Engineer: The target is the bacterial ribonuclease VapC: MKAIVDTAVWSLALRRGAPEKHQSVVSELGRLIADSQVVMLGPIRQELLSGMRDKKQFERLRTHLRAFPDLPLEAADYEMAADFFNICRAKGVQGSNTDFLICAAAVRRKLMVYTTDQDFTSYRRYTGVNLHG

The starting design is a 63-residue minibinder: MTKKEKKLEKLRKRFRLKRAFLKSMMDNYDFGNNKEMKKDFEYLIERNEKVKKRKEKEILEED

Predicted starting complex, target first:
């Protein structure tokens, strides 16, 4: 099943010497990559690259991430993300615009989201997003 | 270039980049004594090649 992989998971895979507690996450991302099950979004690509302060690290990551074409986002994605933001806020659940864009893109295309961010469990309740793992 | 040839070129480039990413993860990740994780990534690199070959055959067999 194809999954949108959020920034938190990518960041764990890009760290040197990731703690043993994260080895299963890194291994599962490797599996998704090998099975062509990774879906990339422009905002996630942007967030990952903007985190690279060193120019050589930025260039290397940019080249590697070109293995994963962006899923094109449409107006309906942004509109649904805004709806999710308002629904969740009315229930006391706060999230970023990017979080709800991920949820909307996944829901509209029946994709999973692979994330280590437990906030997505709360989003699931009001968005219907399916979580990988 | 034909439509089929363009599809093959795009597929091959994408899989070469995915292979490079998996190798980078393997190199960046100090497995230390975790020989099973290293073997798992070596298997994933081989699996990536098998998936590429299967998809190449599918494109070549399109009408």
């Amino acid at each position: 099943m194809k999954a949108i992989v959020d920034t938190a998971v990518w960041s764990l895979a890009l760290r040197r010497g990731a703690p043993e507690k994260h080895q299963s996450v890194v291994s599962e991302l490797g599996r998704l990559i090998a099975d062509s099950q990774v879906v990339m979004l422009g905002p996630i690509r942007q967030e990952l690259l903007s985190g690279m302060r060193d120019k050589k690290q930025f260039e290397r990551l940019r080249t590697h991430l070109r293995a994963f074409p962006d899923l094109p986002l449409e107006a309906a994605d942004y509109e649904m993300a805004a709806d999710f933001f308002n629904i969740c806020r009315a229930k006391g659940v706060q999230g970023s615009n990017t979080d709800f864009l991920i949820c909307a893109a996944a829901v509209r295309r029946k994709l999973m989201v692979y994330t280590t961010d437990q906030d997505f469990t709360s989003y699931r309740r009001y968005t219907g997003v399916n979580l990988h793992g | 270039m034909t439509k089929k040839e363009k599809k093959l070129e795009k597929l091959r480039k994408r899989f070469r980049l995915k292979r490079a990413f998996l190798k980078s993860m393997m190199d960046n990740y100090d497995f230390g004594n975790n020989k099973e994780m290293k073997k798992d990534f070596e298997y994933l690199i081989e699996r990536n090649e098998k998936v590429k070959k299967r998809k190449e055959k599918e494109i070549l067999e399109e009408d």

How does it sit?

Analyst: Every structure and outcome here is a computed prediction, untested by experiment. Two binder helices meet a mostly helical surface. On the first, Leu17, Lys18, Phe21 and Leu22 cover a patch around target Ile33, Ala67 and Phe68. On the second, Met37, Phe41, Leu44 and Arg47 follow the target from Gln23 to Asp35.

Engineer: Binder Lys18 touches target Ile33, Ala67 and Phe68 and hydrogen-bonds to Ser36. Is predicted binding up, down or flat after K18R?

Analyst: Down. The mutant has no reliable placement, so contacts cannot say why. The larger cationic group may fit poorly.

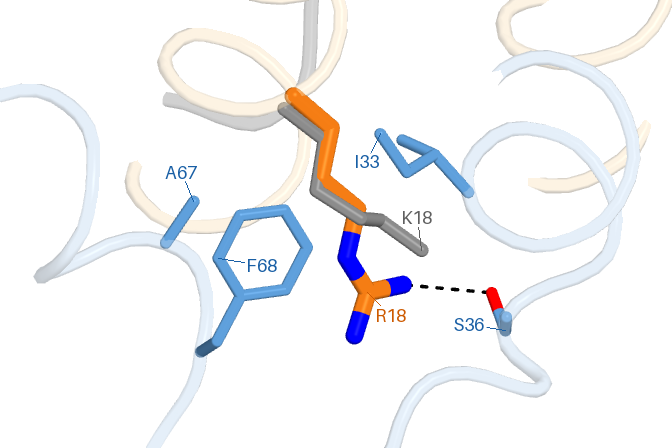
K18R beside target Ile33, Ser36, Ala67 and Phe68, with the old side chain gray, the new orange and target residues blue. The close-ups each come from a single predicted structure, whose polar contacts are dashed; the text goes by what most predictions agree on, which may be fewer bonds.

Engineer: Binder Val51, on the second helix, grazes target Ala34 and Ser36. Estimate whether V51F improves, impairs or maintains binding.

Analyst: Likely maintains it, by prediction. The ring rests on target Ser36, perhaps too peripheral a contact to matter.

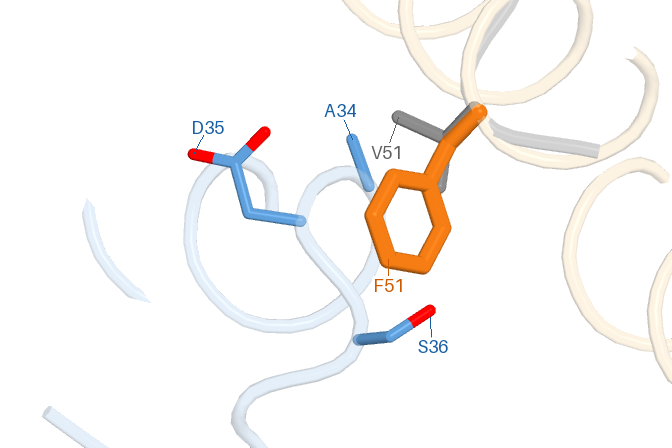
V51F with target Ala34, Asp35 and Ser36.

Engineer: Binder Leu17 lies against target Arg66 and Ala67. Is L17P a help, a hindrance or neither?

Analyst: A large predicted hindrance. No dependable bound arrangement emerges. Proline lacks a backbone hydrogen-bond donor and probably disrupts the first helix.

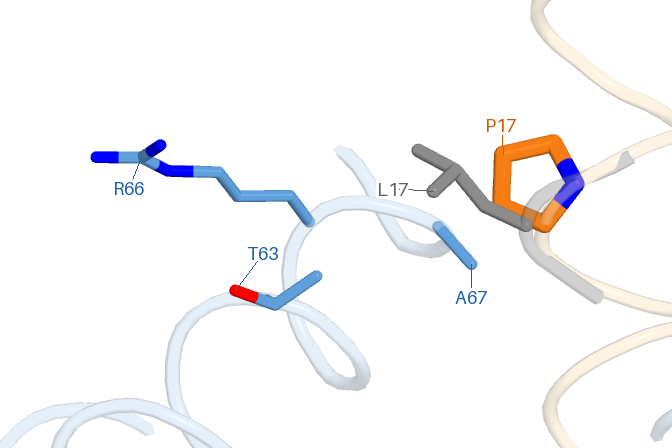
L17P with target Thr63, Arg66 and Ala67.

Engineer: Does L17R, replacing that same leucine, make a weaker binder?

Analyst: Yes, weaker in the prediction. Arginine keeps both contacts but brings positive charge near target Arg66, which probably repels it.

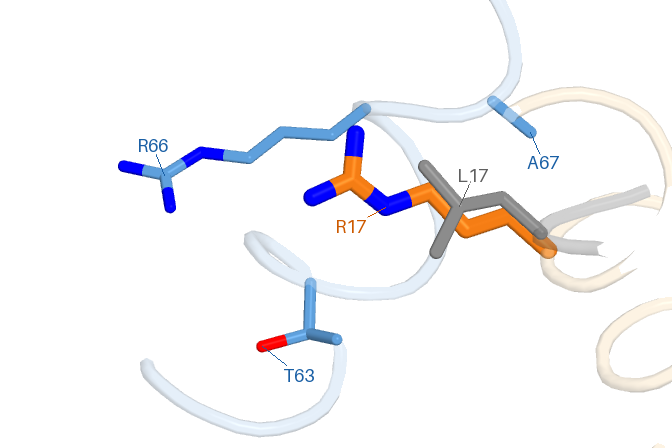
L17R with target Thr63, Arg66 and Ala67.

Engineer: Binder Phe15, on the first helix, just brushes target Ser36. Up, down or flat after F15Y?

Analyst: Predicted flat. Tyrosine also only brushes that serine, so its hydroxyl seems to add little.

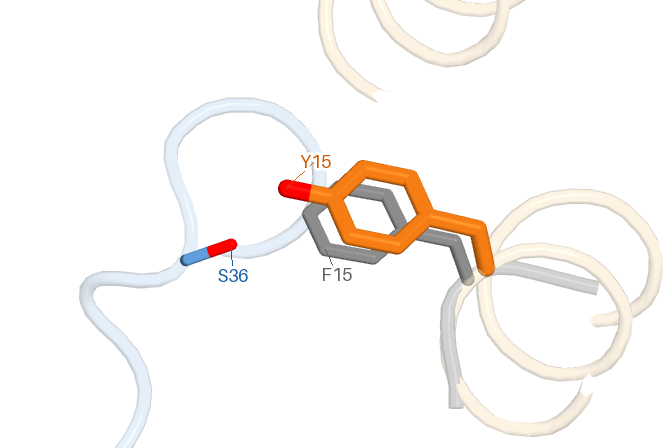
F15Y with target Ser36.

Engineer: Binder Phe41 covers target Val26, Ser27 and Gly30. What is your estimate for F41V?

Analyst: It is expected to maintain binding. Valine makes no consistent target contact, suggesting the ring is dispensable here.

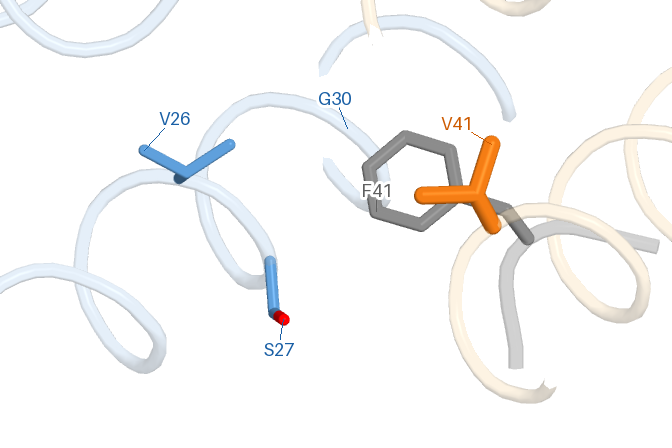
F41V with target Val26, Ser27 and Gly30.

Engineer: Binder Arg47 forms a salt bridge with target Asp35. Your verdict on R47K?

Analyst: Neither help nor hindrance, as modelled. Lysine keeps the bridge, so either positive side chain appears to serve.

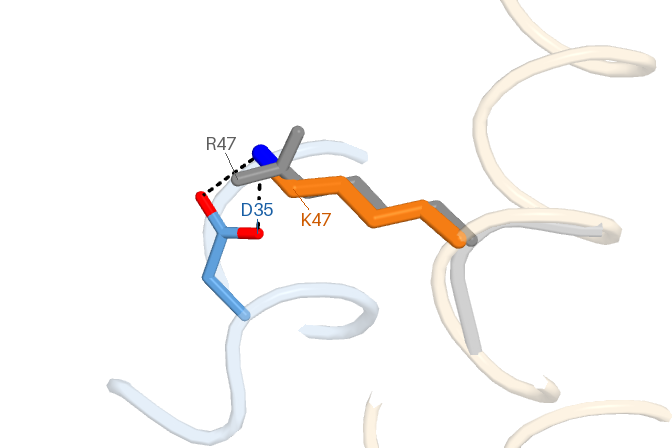
R47K with target Asp35.

Engineer: Binder Asn28, on the first helix, meets Arg16 in a target loop. Does N28W weaken binding?

Analyst: No, predicted binding is about unchanged. Tryptophan leans on target Leu14 instead, possibly an even trade.

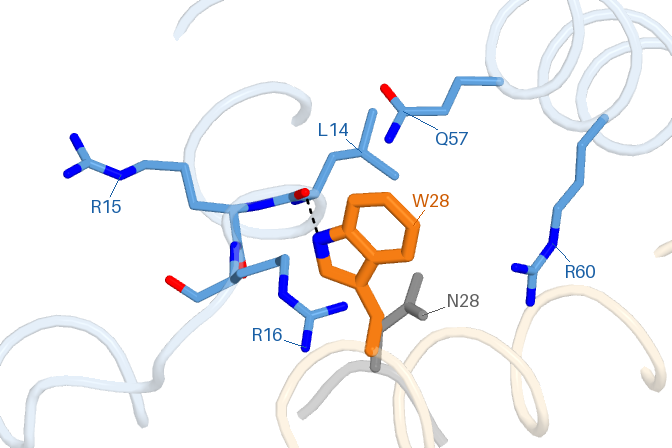
N28W with target Leu14, Arg15 and Arg16.

Engineer: Binder Leu44 sits against target Gly30, Arg31 and Ala34. Up, down or flat after L44W?

Analyst: Flat, as computed. Tryptophan keeps the first two contacts and hydrogen-bonds to the backbone of target Ser27, which may offset losing Ala34.

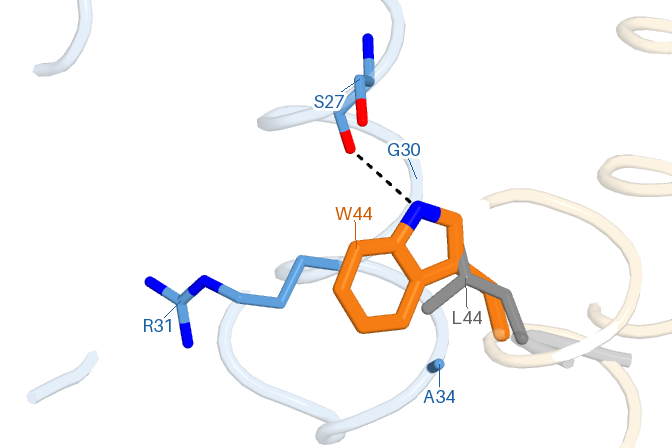
L44W with target Ser27, Gly30, Arg31 and Ala34.

Engineer: Binder Ser24, on the first helix, scarcely reaches target His64. Would S24H improve, impair or maintain binding?

Analyst: The prediction is that it maintains it. The two histidines now make fuller contact, apparently of little value.

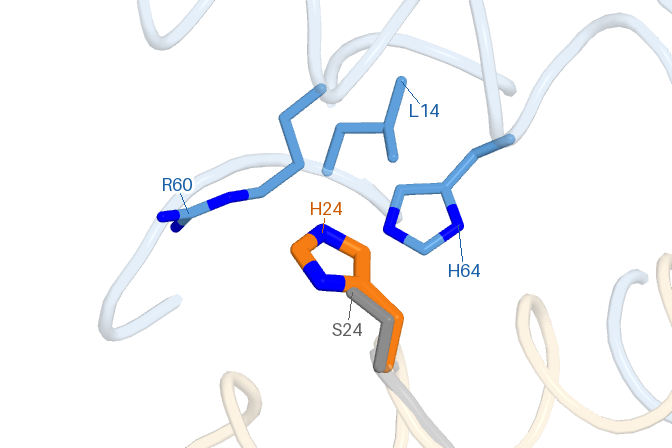
S24H with target Leu14, Arg60 and His64.

Engineer: Back to binder Lys18, beside target Ile33, Ser36, Ala67 and Phe68. Is K18E a help, a hindrance or neither?

Analyst: A large predicted help, and this mutant replaces the start as the running best. Glutamate keeps target Ile33 and the Ser36 hydrogen bond. Binder Arg14 and Phe15 also engage that serine, and binder Ser24 meets target His64. Removing a long, positive side chain may let the helix settle better.

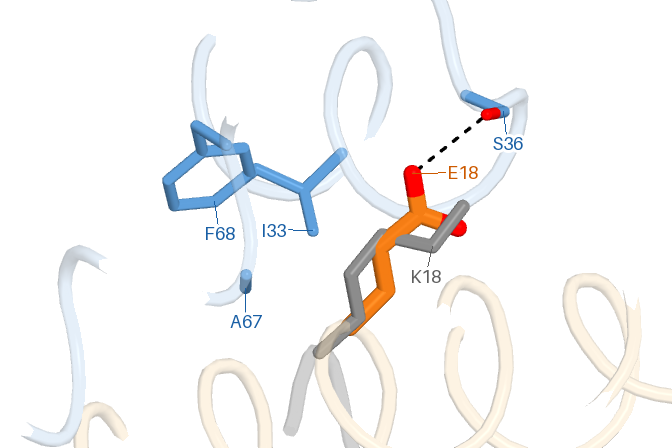
K18E with target Ile33, Ser36, Ala67 and Phe68.

Engineer: In that design, binder Asn48 on the second helix touches target Ala34 and hydrogen-bonds to its backbone. Does N48M weaken binding?

Analyst: Yes, it is predicted to be far weaker. Methionine still touches Ala34 but cannot donate the hydrogen bond, which probably anchors the helix. Binder Phe15 and Ser24 also lose their new contacts.

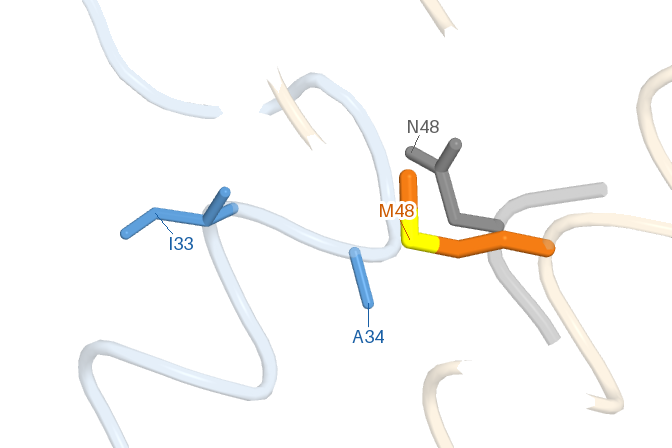
N48M with target Ile33 and Ala34.

Engineer: Binder Asn28 now only skims target Arg15, Arg16 and Gly17. Up, down or flat after N28M?

Analyst: Predicted up, making K18E/N28M the running best. Methionine merely grazes target Ala13, Arg15 and Arg16, so its own contacts explain little. The benefit may be indirect: methionine favors helices more than asparagine does, and binder Met25, Asp40 and Arg47 gain contacts with target Ala13, Ser27 and Ala34, respectively.

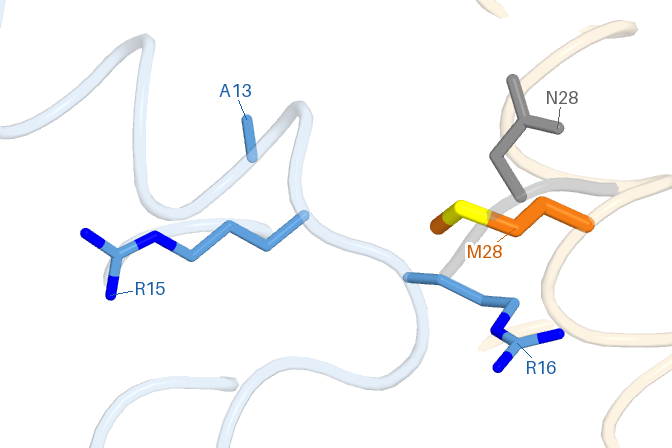
N28M with target Ala13, Arg15 and Arg16.

Engineer: Binder Met25, on the first helix, now rests on target Ala13. What is your estimate for M25I?

Analyst: It is expected to impair binding. Isoleucine hardly reaches target Ala13, Val26 or Ile33, and the contacts just gained by binder Asp40 and Arg47 disappear. The branched side chain may lack methionine's reach and flexibility.

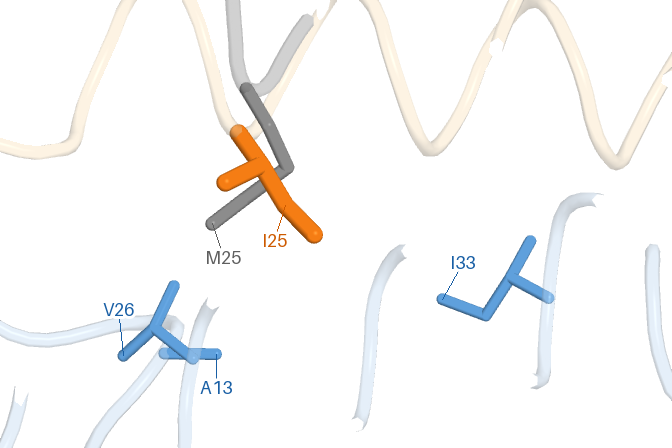
M25I with target Ala13, Val26 and Ile33.

Engineer: Binder Leu22 nestles against target Gly30, Ile33 and Ala34. Your verdict on L22F?

Analyst: A large hindrance, as computed. The mutant cannot be placed with confidence. The small glycine and alanine presumably allow a close approach that leaves no room for a ring.

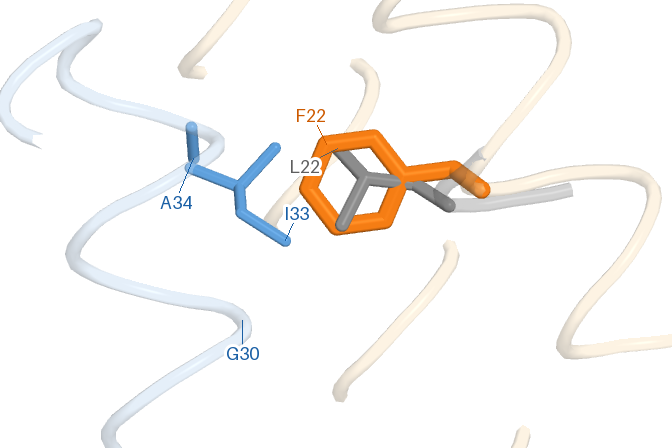
L22F with target Gly30, Ile33 and Ala34.

Engineer: Binder Met37 contacts target Gln23 and Val26. Does M37Q make a weaker binder?

Analyst: Yes, weaker as modelled. Glutamine keeps Gln23 but loses Val26, probably because a polar amide suits that hydrophobic side chain poorly.

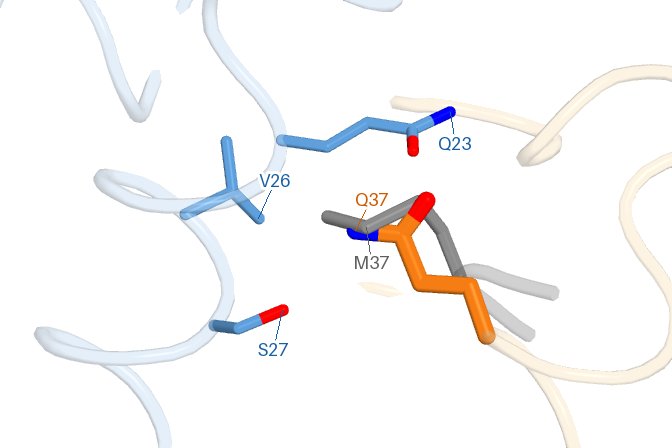
M37Q with target Gln23, Val26 and Ser27.

Engineer: Binder Arg14, on the first helix, touches target Pro69 and hydrogen-bonds to the backbones of Val38 and Ala67. Up, down or flat after R14H?

Analyst: Predicted flat. Histidine keeps the Ala67 bond and makes one to target Ser36, which may compensate for the lost contacts.

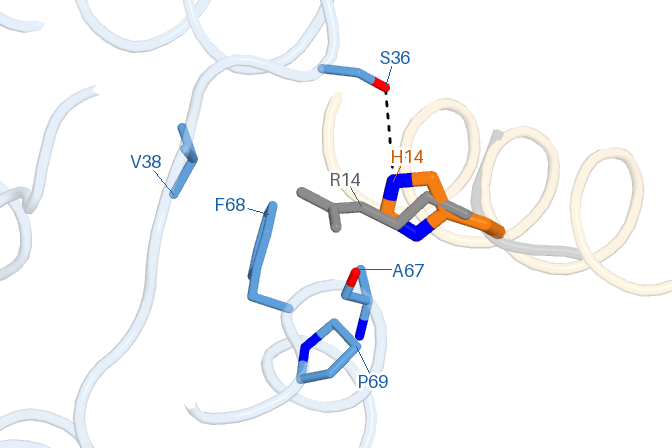
R14H with target Ser36, Val38, Ala67 and Pro69.

Engineer: Binder Phe21 touches target Trp10, Leu14, Ile33, His64 and Phe68. Estimate whether F21V improves, impairs or maintains binding.

Analyst: Likely maintains it, by prediction. Valine retains only His64 and Phe68, and the contacts do not explain why that costs so little.

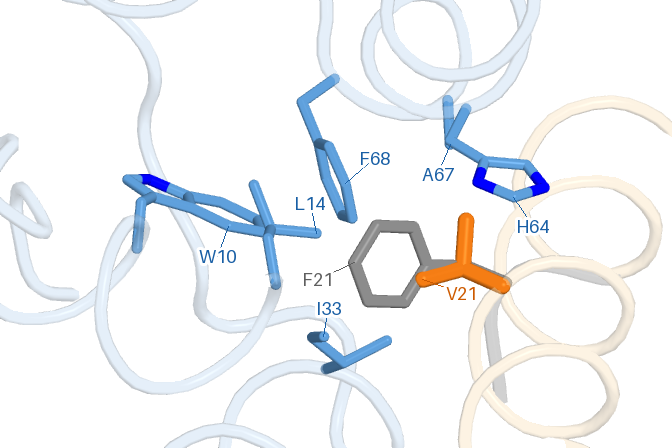
F21V with target Trp10, Leu14, Ile33, His64 and Phe68.

Engineer: Binder Glu18 lies on target Ile33 and hydrogen-bonds to Ser36. Is E18H a help, a hindrance or neither?

Analyst: Neither, really, in the prediction. Histidine touches target Ile33, Ser36 and Phe68 without that hydrogen bond. This suggests the earlier gain owes more to removing lysine than to adding negative charge. Glutamate stays.

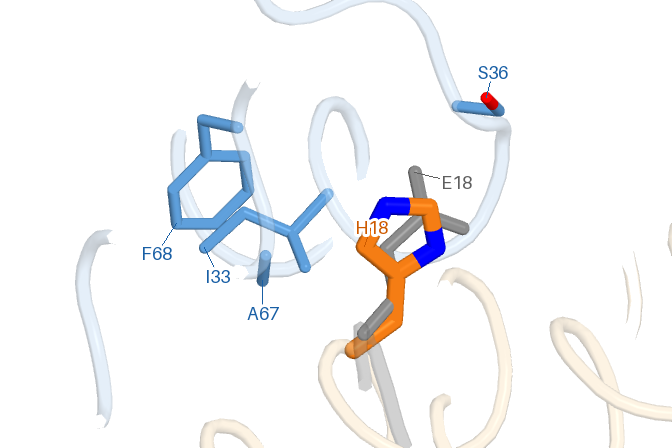
E18H with target Ile33, Ser36, Ala67 and Phe68.

Engineer: Which design is best overall?

Analyst: K18E/N28M, predicted to bind far better than the start, with a confidently modelled interface: MTKKEKKLEKLRKRFRLERAFLKSMMDMYDFGNNKEMKKDFEYLIERNEKVKKRKEKEILEED

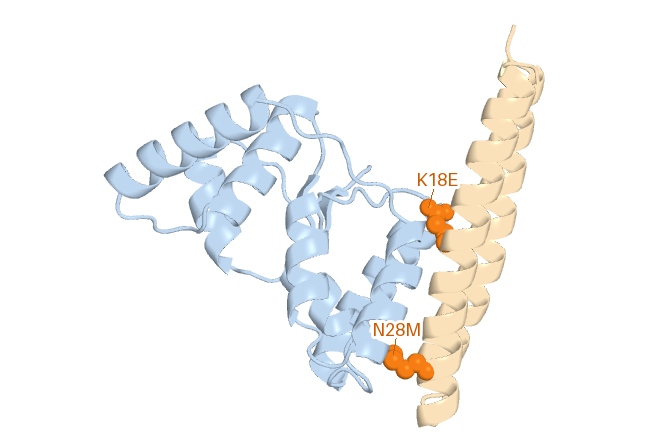
The final complex, with the target pale blue, the binder pale orange and the K18E/N28M side chains as orange spheres.

Engineer: What does this target want from a binder?

Analyst: The predictions favor glutamate or histidine over lysine or arginine at binder position 18, facing target Ile33 and Ser36. Around target Ala34, they favor binder Leu22 for a close fit and Asn48 for a hydrogen bond to the backbone. They also favor leucine at binder position 17 and methionine at 25, 28 and 37, although Met28 may act indirectly.

Elsewhere the binder has latitude: position 14 accepts histidine, 47 accepts lysine, and 21 and 41 each tolerate valine, while larger side chains at 15, 24, 44 and 51 bring no clear gain. The predictions argue against proline or arginine at 17, a bulky ring at 22, isoleucine at 25, a polar amide at 37 and losing the hydrogen-bond donor at 48.